# Reading a minibinder interface on a fungal EthD domain

The target is an EthD domain-containing protein from Basidiomycota, and the sequence here may cover just one domain. The site is mostly helical, with aromatic and aliphatic side chains lying beside a run of polar and charged ones.

Target sequence: MTFTVLITVWRKPGMSMEAFYDHYENVHMPLIRELAGDKIPISHNRLYVERTGTELKERMVQPSECGDGIDYDAVAELNFEDEAHNLAYWKVLYAPEAQGRLTEDEYKFMDRSKLRIVSMYKKELMIRNDFHAGKDSVEKYSFLPHGKFA

Starting minibinder, 93 residues: NLMFRLFLIEILSELMEKVKASADKIKDDPELRELADPIYRLAERLKKRAEEGESEEIQREADIAFMAFRGYIRAVEEGDEDARRRARELLDQ

Modelled complex:
């Protein structure tokens, strides 16, 4: 059983998606790894929304009265061993000096006024039995938490 | 959000304690003492508001407090004049 958190991220106003992606992956993520140490999540997936300019590039168009609802630029899924692991992760990142470094970097590439962090009630996964690309990545990585099971 | 709120009171208290612990290091530096006091007071006010349930309303001010604290600590521990100036600029906005 894992504890899953979803983070929705909006890019800094005026920043290109390419610059946003580059900073997130090449500056922010190394900082997160440095600050978090052995408390990093089991997995941390980042999904970047495909856009043409500012517009959402949709693969399927349906009528909707709910509006677009997708105005964020990235979604991160973080998986933890349990709620205690998630708590320990945020305690390390939100320590006063670490928080200052983290927040300063976030203002360089994201709109912190819109940042959302939400707990997920459930996560269900369907994988075809015949999928073998990195076959250990899902099973083994999901069950090899840092330090806790070694 | 809930995660930020869960830790805010504890983390602001820790910030305040670290500022107080730096007192001996800055006793002969009036400029650093002039940074320490506003940072401590800001964290103290934010901690009180968080205790009263105002976690989202104070997020921007909390960002300022933690970034200013980082600049202050670099100035104290490394003599970083640019960090000191940055901390002052943050507090003045």
């Amino acid at each position: 059983m894992t504890f899953t958190v979803l983070i929705t991220v909006w890019r800094k106003p005026g920043m290109s998606m390419e610059a946003f992606y580059d900073h997130y992956e090449n500056v922010h993520m190394p900082l997160i790894r440095e600050l978090a140490g052995d408390k990093i999540p089991i997995s941390h997936n980042r999904l970047y929304v495909e856009r043409t300019g500012t517009e959402l590039k949709e693969r399927m168009v349906q009528p909707s009265e709910c509006g677009d609802g997708i105005d964020y630029d990235a979604v991160a899924e973080l998986n933890f061993e349990d709620e205690a692991h998630n708590l320990a992760y945020w305690k390390v990142l939100y320590a006063p000096e670490a928080q200052g470094r983290l927040t300063e970097d976030e203002y360089k590439f994201m709109d912190r006024s819109k940042l959302r962090i939400v707990s997920m009630y459930k996560k269900e996964l369907m994988i075809r039995n015949d999928f073998h690309a990195g076959k250990d990545s899902v099973e083994k990585y999901s069950f090899l938490p840092h330090g806790k099971f070694a | 959000n809930l995660m930020f709120r869960l830790f805010l009171i504890e983390i602001l208290s820790e910030l305040m304690e670290k500022v107080k612990a730096s007192a001996d290091k800055i006793k002969d530096d009036p400029e650093l003492r002039e940074l320490a006091d506003p940072i401590y007071r800001l964290a103290e006010r934010l901690k009180k508001r968080a205790e009263e349930g105002e976690s989202e309303e104070i997020q921007r001010e909390a960002d300022i407090a933690f970034m200013a604290f980082r600049g202050y600590i670099r100035a104290v521990e490394e003599g970083d004049e640019d960090a000191r100036r940055r901390a002052r600029e943050l507090l003045d906005q």

All structures and binding outcomes here are computed predictions, and none comes from an assay.

The binder uses two helices. Helix 1 lies against target L87, W90, Y94 and P96, while helix 3 covers the target from P96 to R112. Each candidate is one mutation of the incumbent, meaning the best design so far, and is ranked against it. Mutations always refer to the binder.

## The helix 3 face and its surroundings

F66L replaces a helix 3 phenylalanine that rests on target P96 and Q99. Predicted affinity worsens, and the candidate has no reliable bound position. Aromatic faces often stack well on proline, and leucine probably cannot supply the same flat surface.

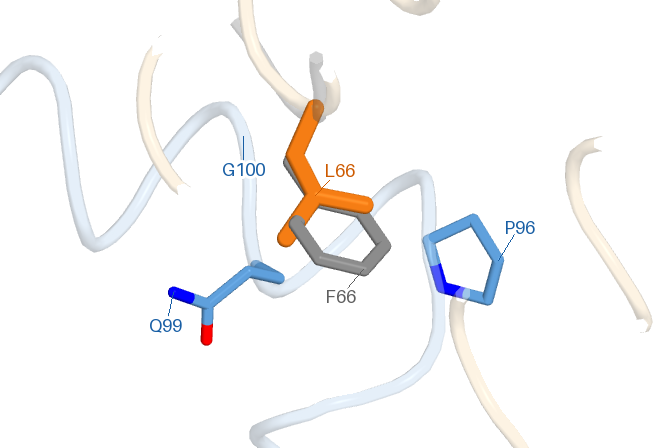
F66L beside target P96, Q99 and G100, with the old side chain gray, the new one orange and target residues blue. Throughout, dashed lines are the polar contacts of just the one model drawn; a bond that most other predictions lack is treated as absent in the text.

E10Y changes a helix 1 glutamate that only grazes target K91. This is probably a worse binder, and its placement on the target becomes uncertain. Even with little direct contact, a negative charge near that lysine may be useful.

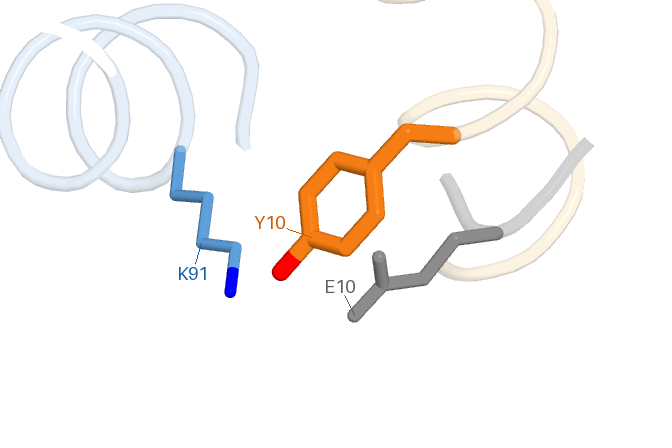
E10Y next to target K91.

M67I alters the helix 3 methionine lying across target T103, E104 and Y107. On this prediction, it would make binding weaker. No dependable complex emerges, but isoleucine is shorter and branches near the backbone, so it may lack methionine's reach.

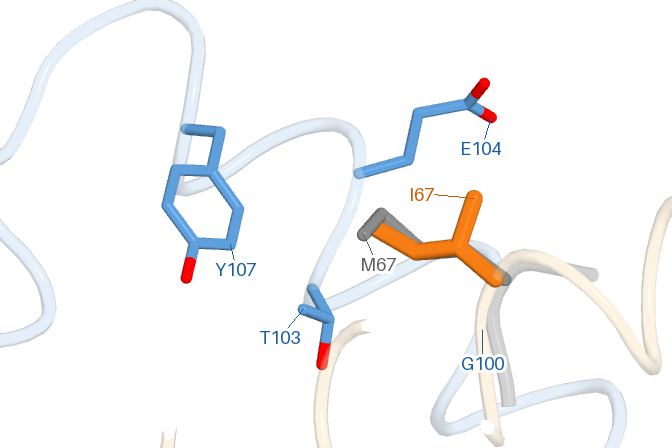
M67I with target G100, T103, E104 and Y107.

D63M replaces a helix 3 aspartate that sits against target T103 and Y107, hydrogen-bonds to that tyrosine and forms a salt bridge with target R112. The result is modelled as a looser binder than the incumbent, with no settled pose. Methionine presumably cannot stand in for a short carboxylate between these polar partners.

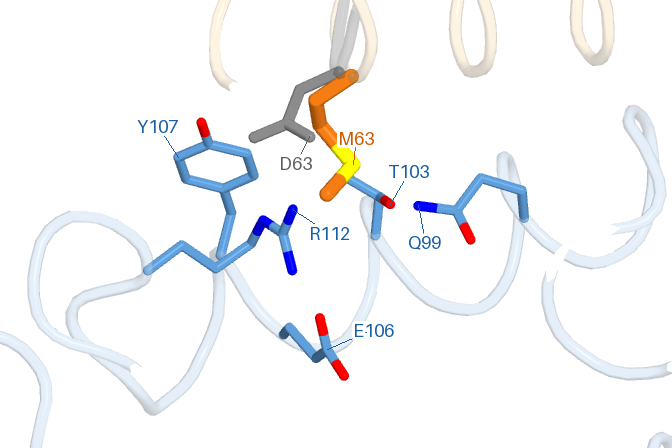
D63M laid onto the earlier design's pose, near target T103, Y107 and R112.

Q59I changes a helix 3 glutamine that brushes target R112. With it, binding is expected to weaken. The candidate cannot be placed reliably, and so faint an original contact does not explain the loss.

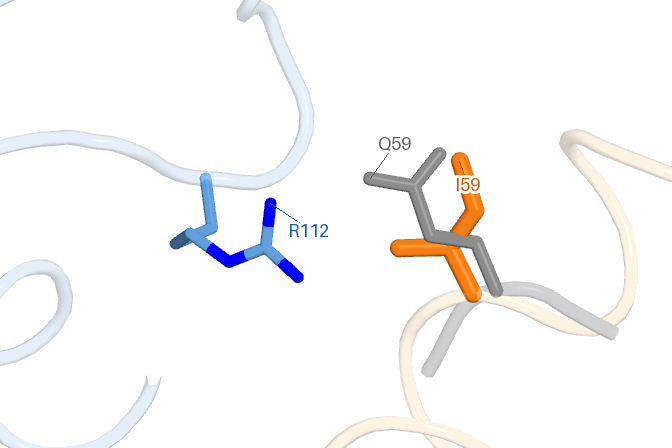
Q59I beside target R112.

R70W replaces a helix 3 arginine that lies on target G100 and R101 and pairs with target E104, while holding its positive charge close to that of R101. The variant is predicted to be strongly affinity-enhancing and becomes the incumbent. Tryptophan covers target E97, G100 and R101, although the salt bridge goes and binder F4 leaves target Y94. A broad, neutral ring likely suits the surface exposed by glycine, and it also removes the charge repulsion.

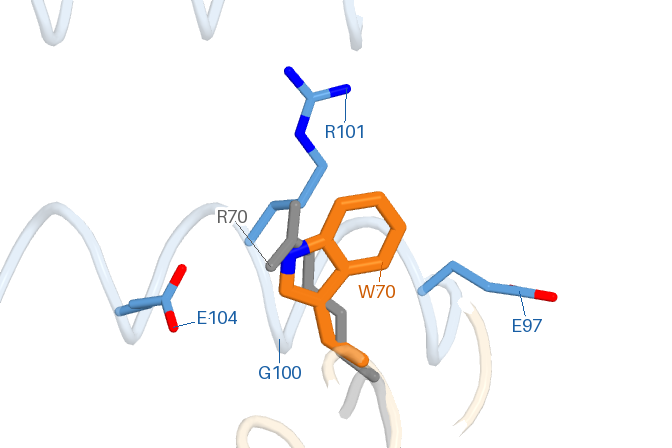
R70W among target E97, G100, R101 and E104.

## Across the target from Y94 to R112

I11K, made with W70 in place, puts a charge on helix 1 where isoleucine leans on target Y94. Predicted affinity is roughly maintained, and the incumbent stays. Lysine also leans on that tyrosine, probably using the hydrocarbon part of its side chain.

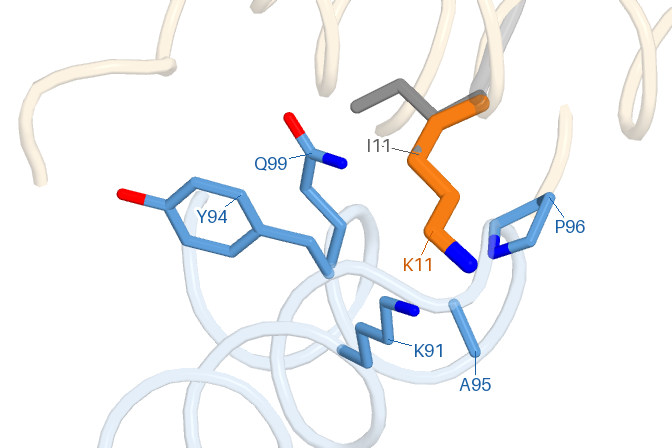
I11K near target K91, Y94, P96 and Q99.

M67Q again replaces the methionine spanning target T103, E104 and Y107. This is probably a much worse binder, and it has no trustworthy docked arrangement. Glutamine has similar length but a polar tip. Taken with M67I, this suggests the position needs both reach and hydrophobicity.

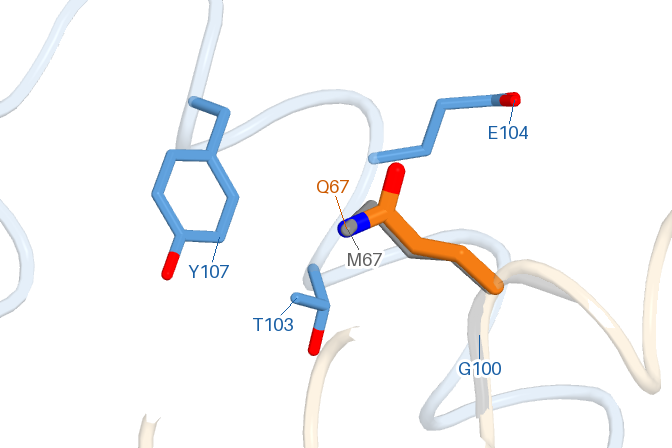
M67Q superimposed on the earlier design's pose, with target T103, E104 and Y107.

D63E adds one methylene to the acid that engages target T103, Y107 and R112. By the prediction, binding would be far weaker. Yet glutamate keeps the packing, hydrogen bond and salt bridge, and also presses against target R112, so the contacts do not explain the drop. The longer chain might pay in strain or lost freedom to reach the same partners.

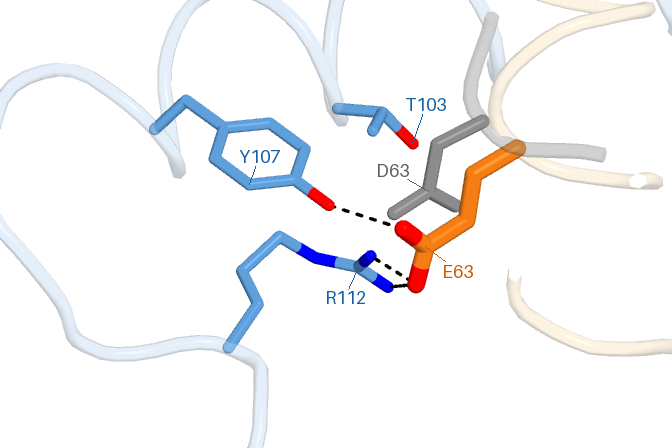
D63E with target T103, Y107 and R112.

F66D swaps the ring on target P96 and Q99 for a small acid. The computed result is a far looser binder than the incumbent, without a well-defined complex. As with leucine, the aromatic face is gone, and burying a charge against proline probably adds a desolvation cost.

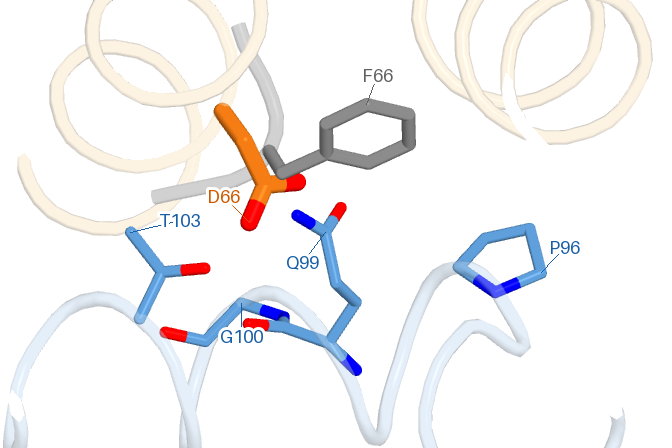
F66D facing target P96, Q99, G100 and T103.

K18Y replaces a helix 1 lysine that, in the incumbent, lies against target E97 and forms a salt bridge with it. Binding is expected to weaken sharply. The tyrosine finds no consistent partner on the target, though binder I11 picks up target P96. The contacts leave the cause open, but a bulky ring may be awkward to accommodate here.

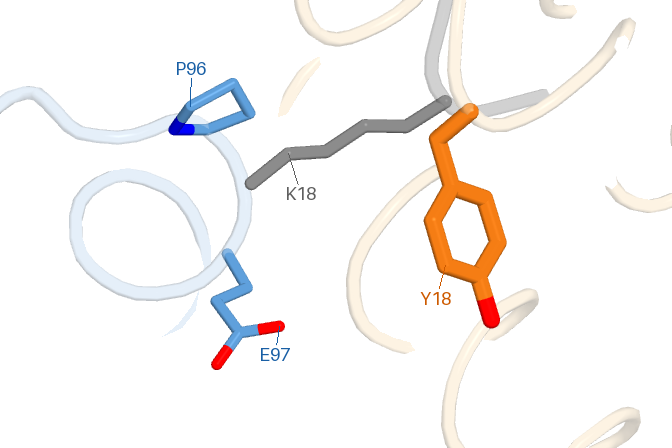
K18Y near target P96 and E97.

D63A cuts back the aspartate that touches target T103 and bonds to target Y107 and R112. It is predicted to be strongly affinity-lowering. Alanine only skims those three residues, and the loss of packing and both polar interactions is the likely cost.

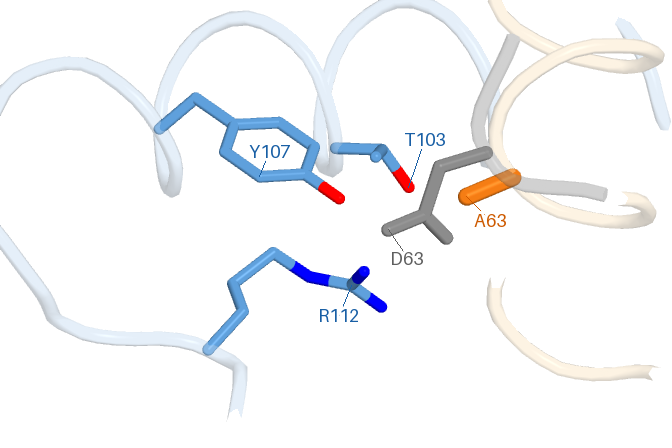
D63A opposite target T103, Y107 and R112.

W70E puts an acid in place of the ring covering target E97, G100 and R101. Predicted affinity falls steeply. Glutamate contacts the same three residues but brings its negative charge close to target E104. With arginine near one like charge and glutamate near another, this mixed patch seems better served by a large neutral side chain.

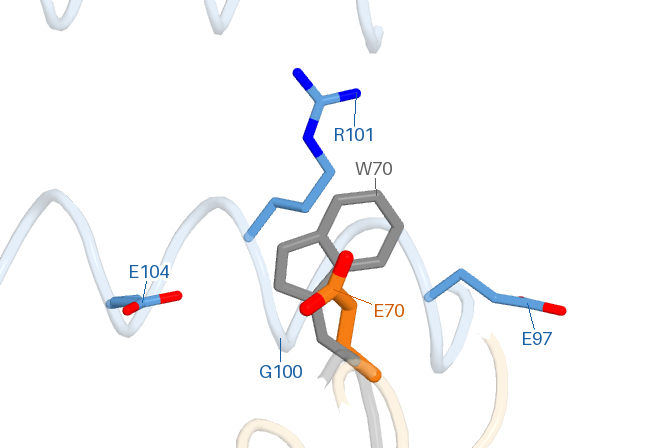
W70E among target E97, G100, R101 and E104.

D63I substitutes a branched hydrophobe for the aspartate held by target T103, Y107 and R112. It is probably a far worse binder, and its bound position is unresolved. Hydrophobic replacements, truncation and a longer acid all lose here, which suggests that both charge and length matter.

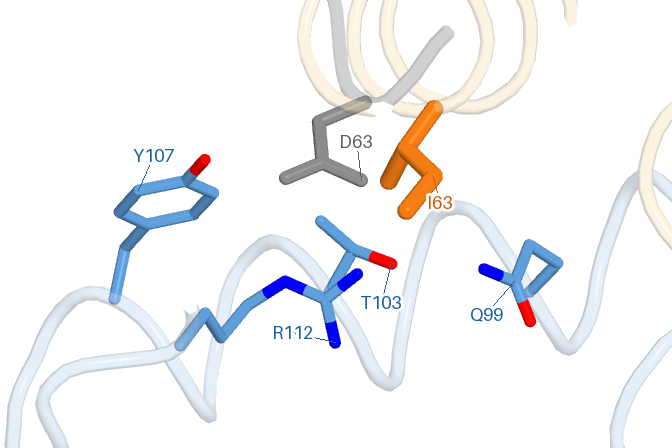
D63I overlaid on the earlier design's pose, near target T103, Y107 and R112.

F69I removes the helix 3 ring resting on target P96 and E97. On this prediction, binding would be much weaker, and no convincing complex forms. Binder F66 and F69 both touch that proline, and an aliphatic substitute seems inadequate at either position.

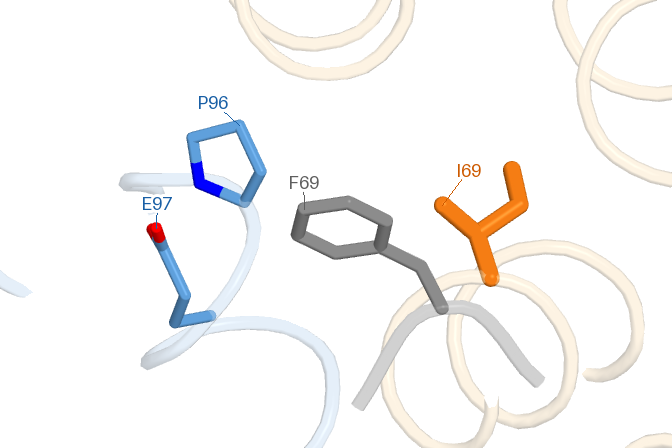
F69I placed on the earlier design's pose, with target P96 and E97.

## The margins of the two binding helices

K18A shortens the lysine that contacts target E97 and pairs with its charge. The result is modelled as a tighter binder than the incumbent, so K18A/R70W carries forward. Alanine settles against target P96, and binder W70 gains a hydrogen bond to target E104. Meanwhile, binder F7 and L15 lose their packing on target K91 and P96, respectively. Tyrosine and alanine both give up the salt bridge, so their opposite outcomes more likely reflect size.

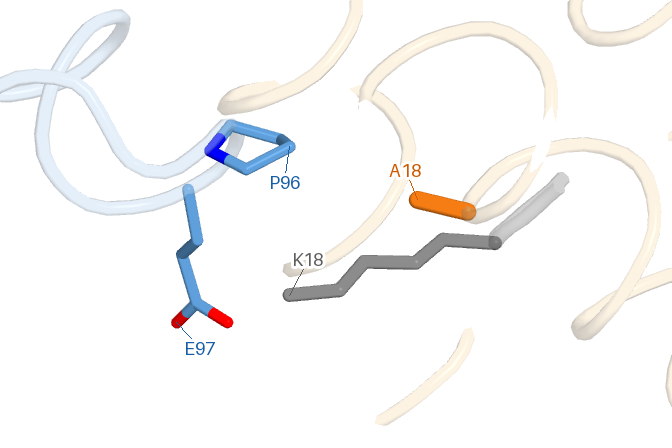
K18A beside target P96 and E97.

I11G removes a side chain that by now only grazes target Y94 and Q99. Binding is expected to strengthen, and I11G/K18A/R70W becomes the incumbent. Glycine itself scarcely meets target Y94 and P96, but binder M3 now rests on target L87, and binder F4 on target W90 and Y94. Binder A18 loses its packing on target P96, binder I73 leaves target E97, and binder E77 no longer holds a like charge near that glutamate. Glycine usually costs helix stability, so the gain may come from letting helix 1 reseat on the hydrophobic patch.

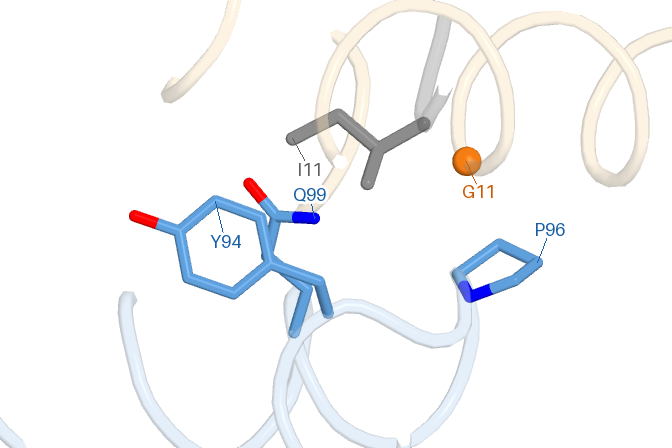
I11G with target Y94, P96 and Q99.

R60H changes a helix 3 arginine in glancing contact with target Y107. The variant is predicted to be roughly affinity-preserving and is not carried forward. Histidine hydrogen-bonds to that tyrosine, but a peripheral bond may do little more than replace one with water.

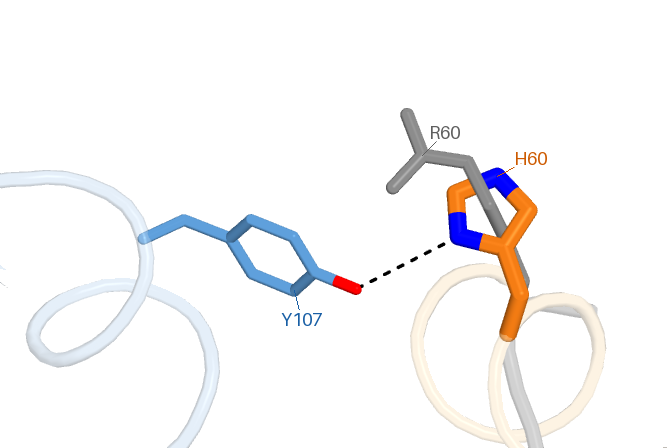
R60H next to target Y107.

## The whole interface

The best design in the series is I11G/K18A/R70W, which ranks far above the start and has a confidently predicted interface.

Final sequence: NLMFRLFLIEGLSELMEAVKASADKIKDDPELRELADPIYRLAERLKKRAEEGESEEIQREADIAFMAFWGYIRAVEEGDEDARRRARELLDQ

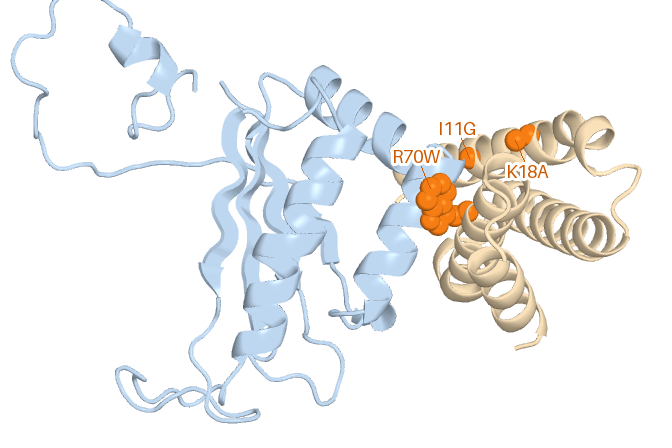
The final complex, with the target pale blue, the binder pale orange and the changes I11G/K18A/R70W as orange spheres.

On binder helix 3, the predictions favor aromatic F66 and F69 around target P96, a broad neutral W70 over target E97, G100 and R101, and a flexible, hydrophobic M67 across target T103, E104 and Y107. Binder position 63 calls for aspartate to meet target Y107 and R112, with even glutamate faring poorly. In the final model, binder R74 supplies a salt bridge to target E104.

On binder helix 1, they favor small residues at 11 and 18, with M3, F4 and F7 together covering target L87, W90 and Y94, and F4 also reaching target I117. Binder E10 is worth keeping as an acid opposite target K91.

The predictions argue against shrinking the rings around the target's proline, or giving the binder either charge at 70, a branched or polar residue at 67, a bulky ring at 10 or 18, or isoleucine at 59.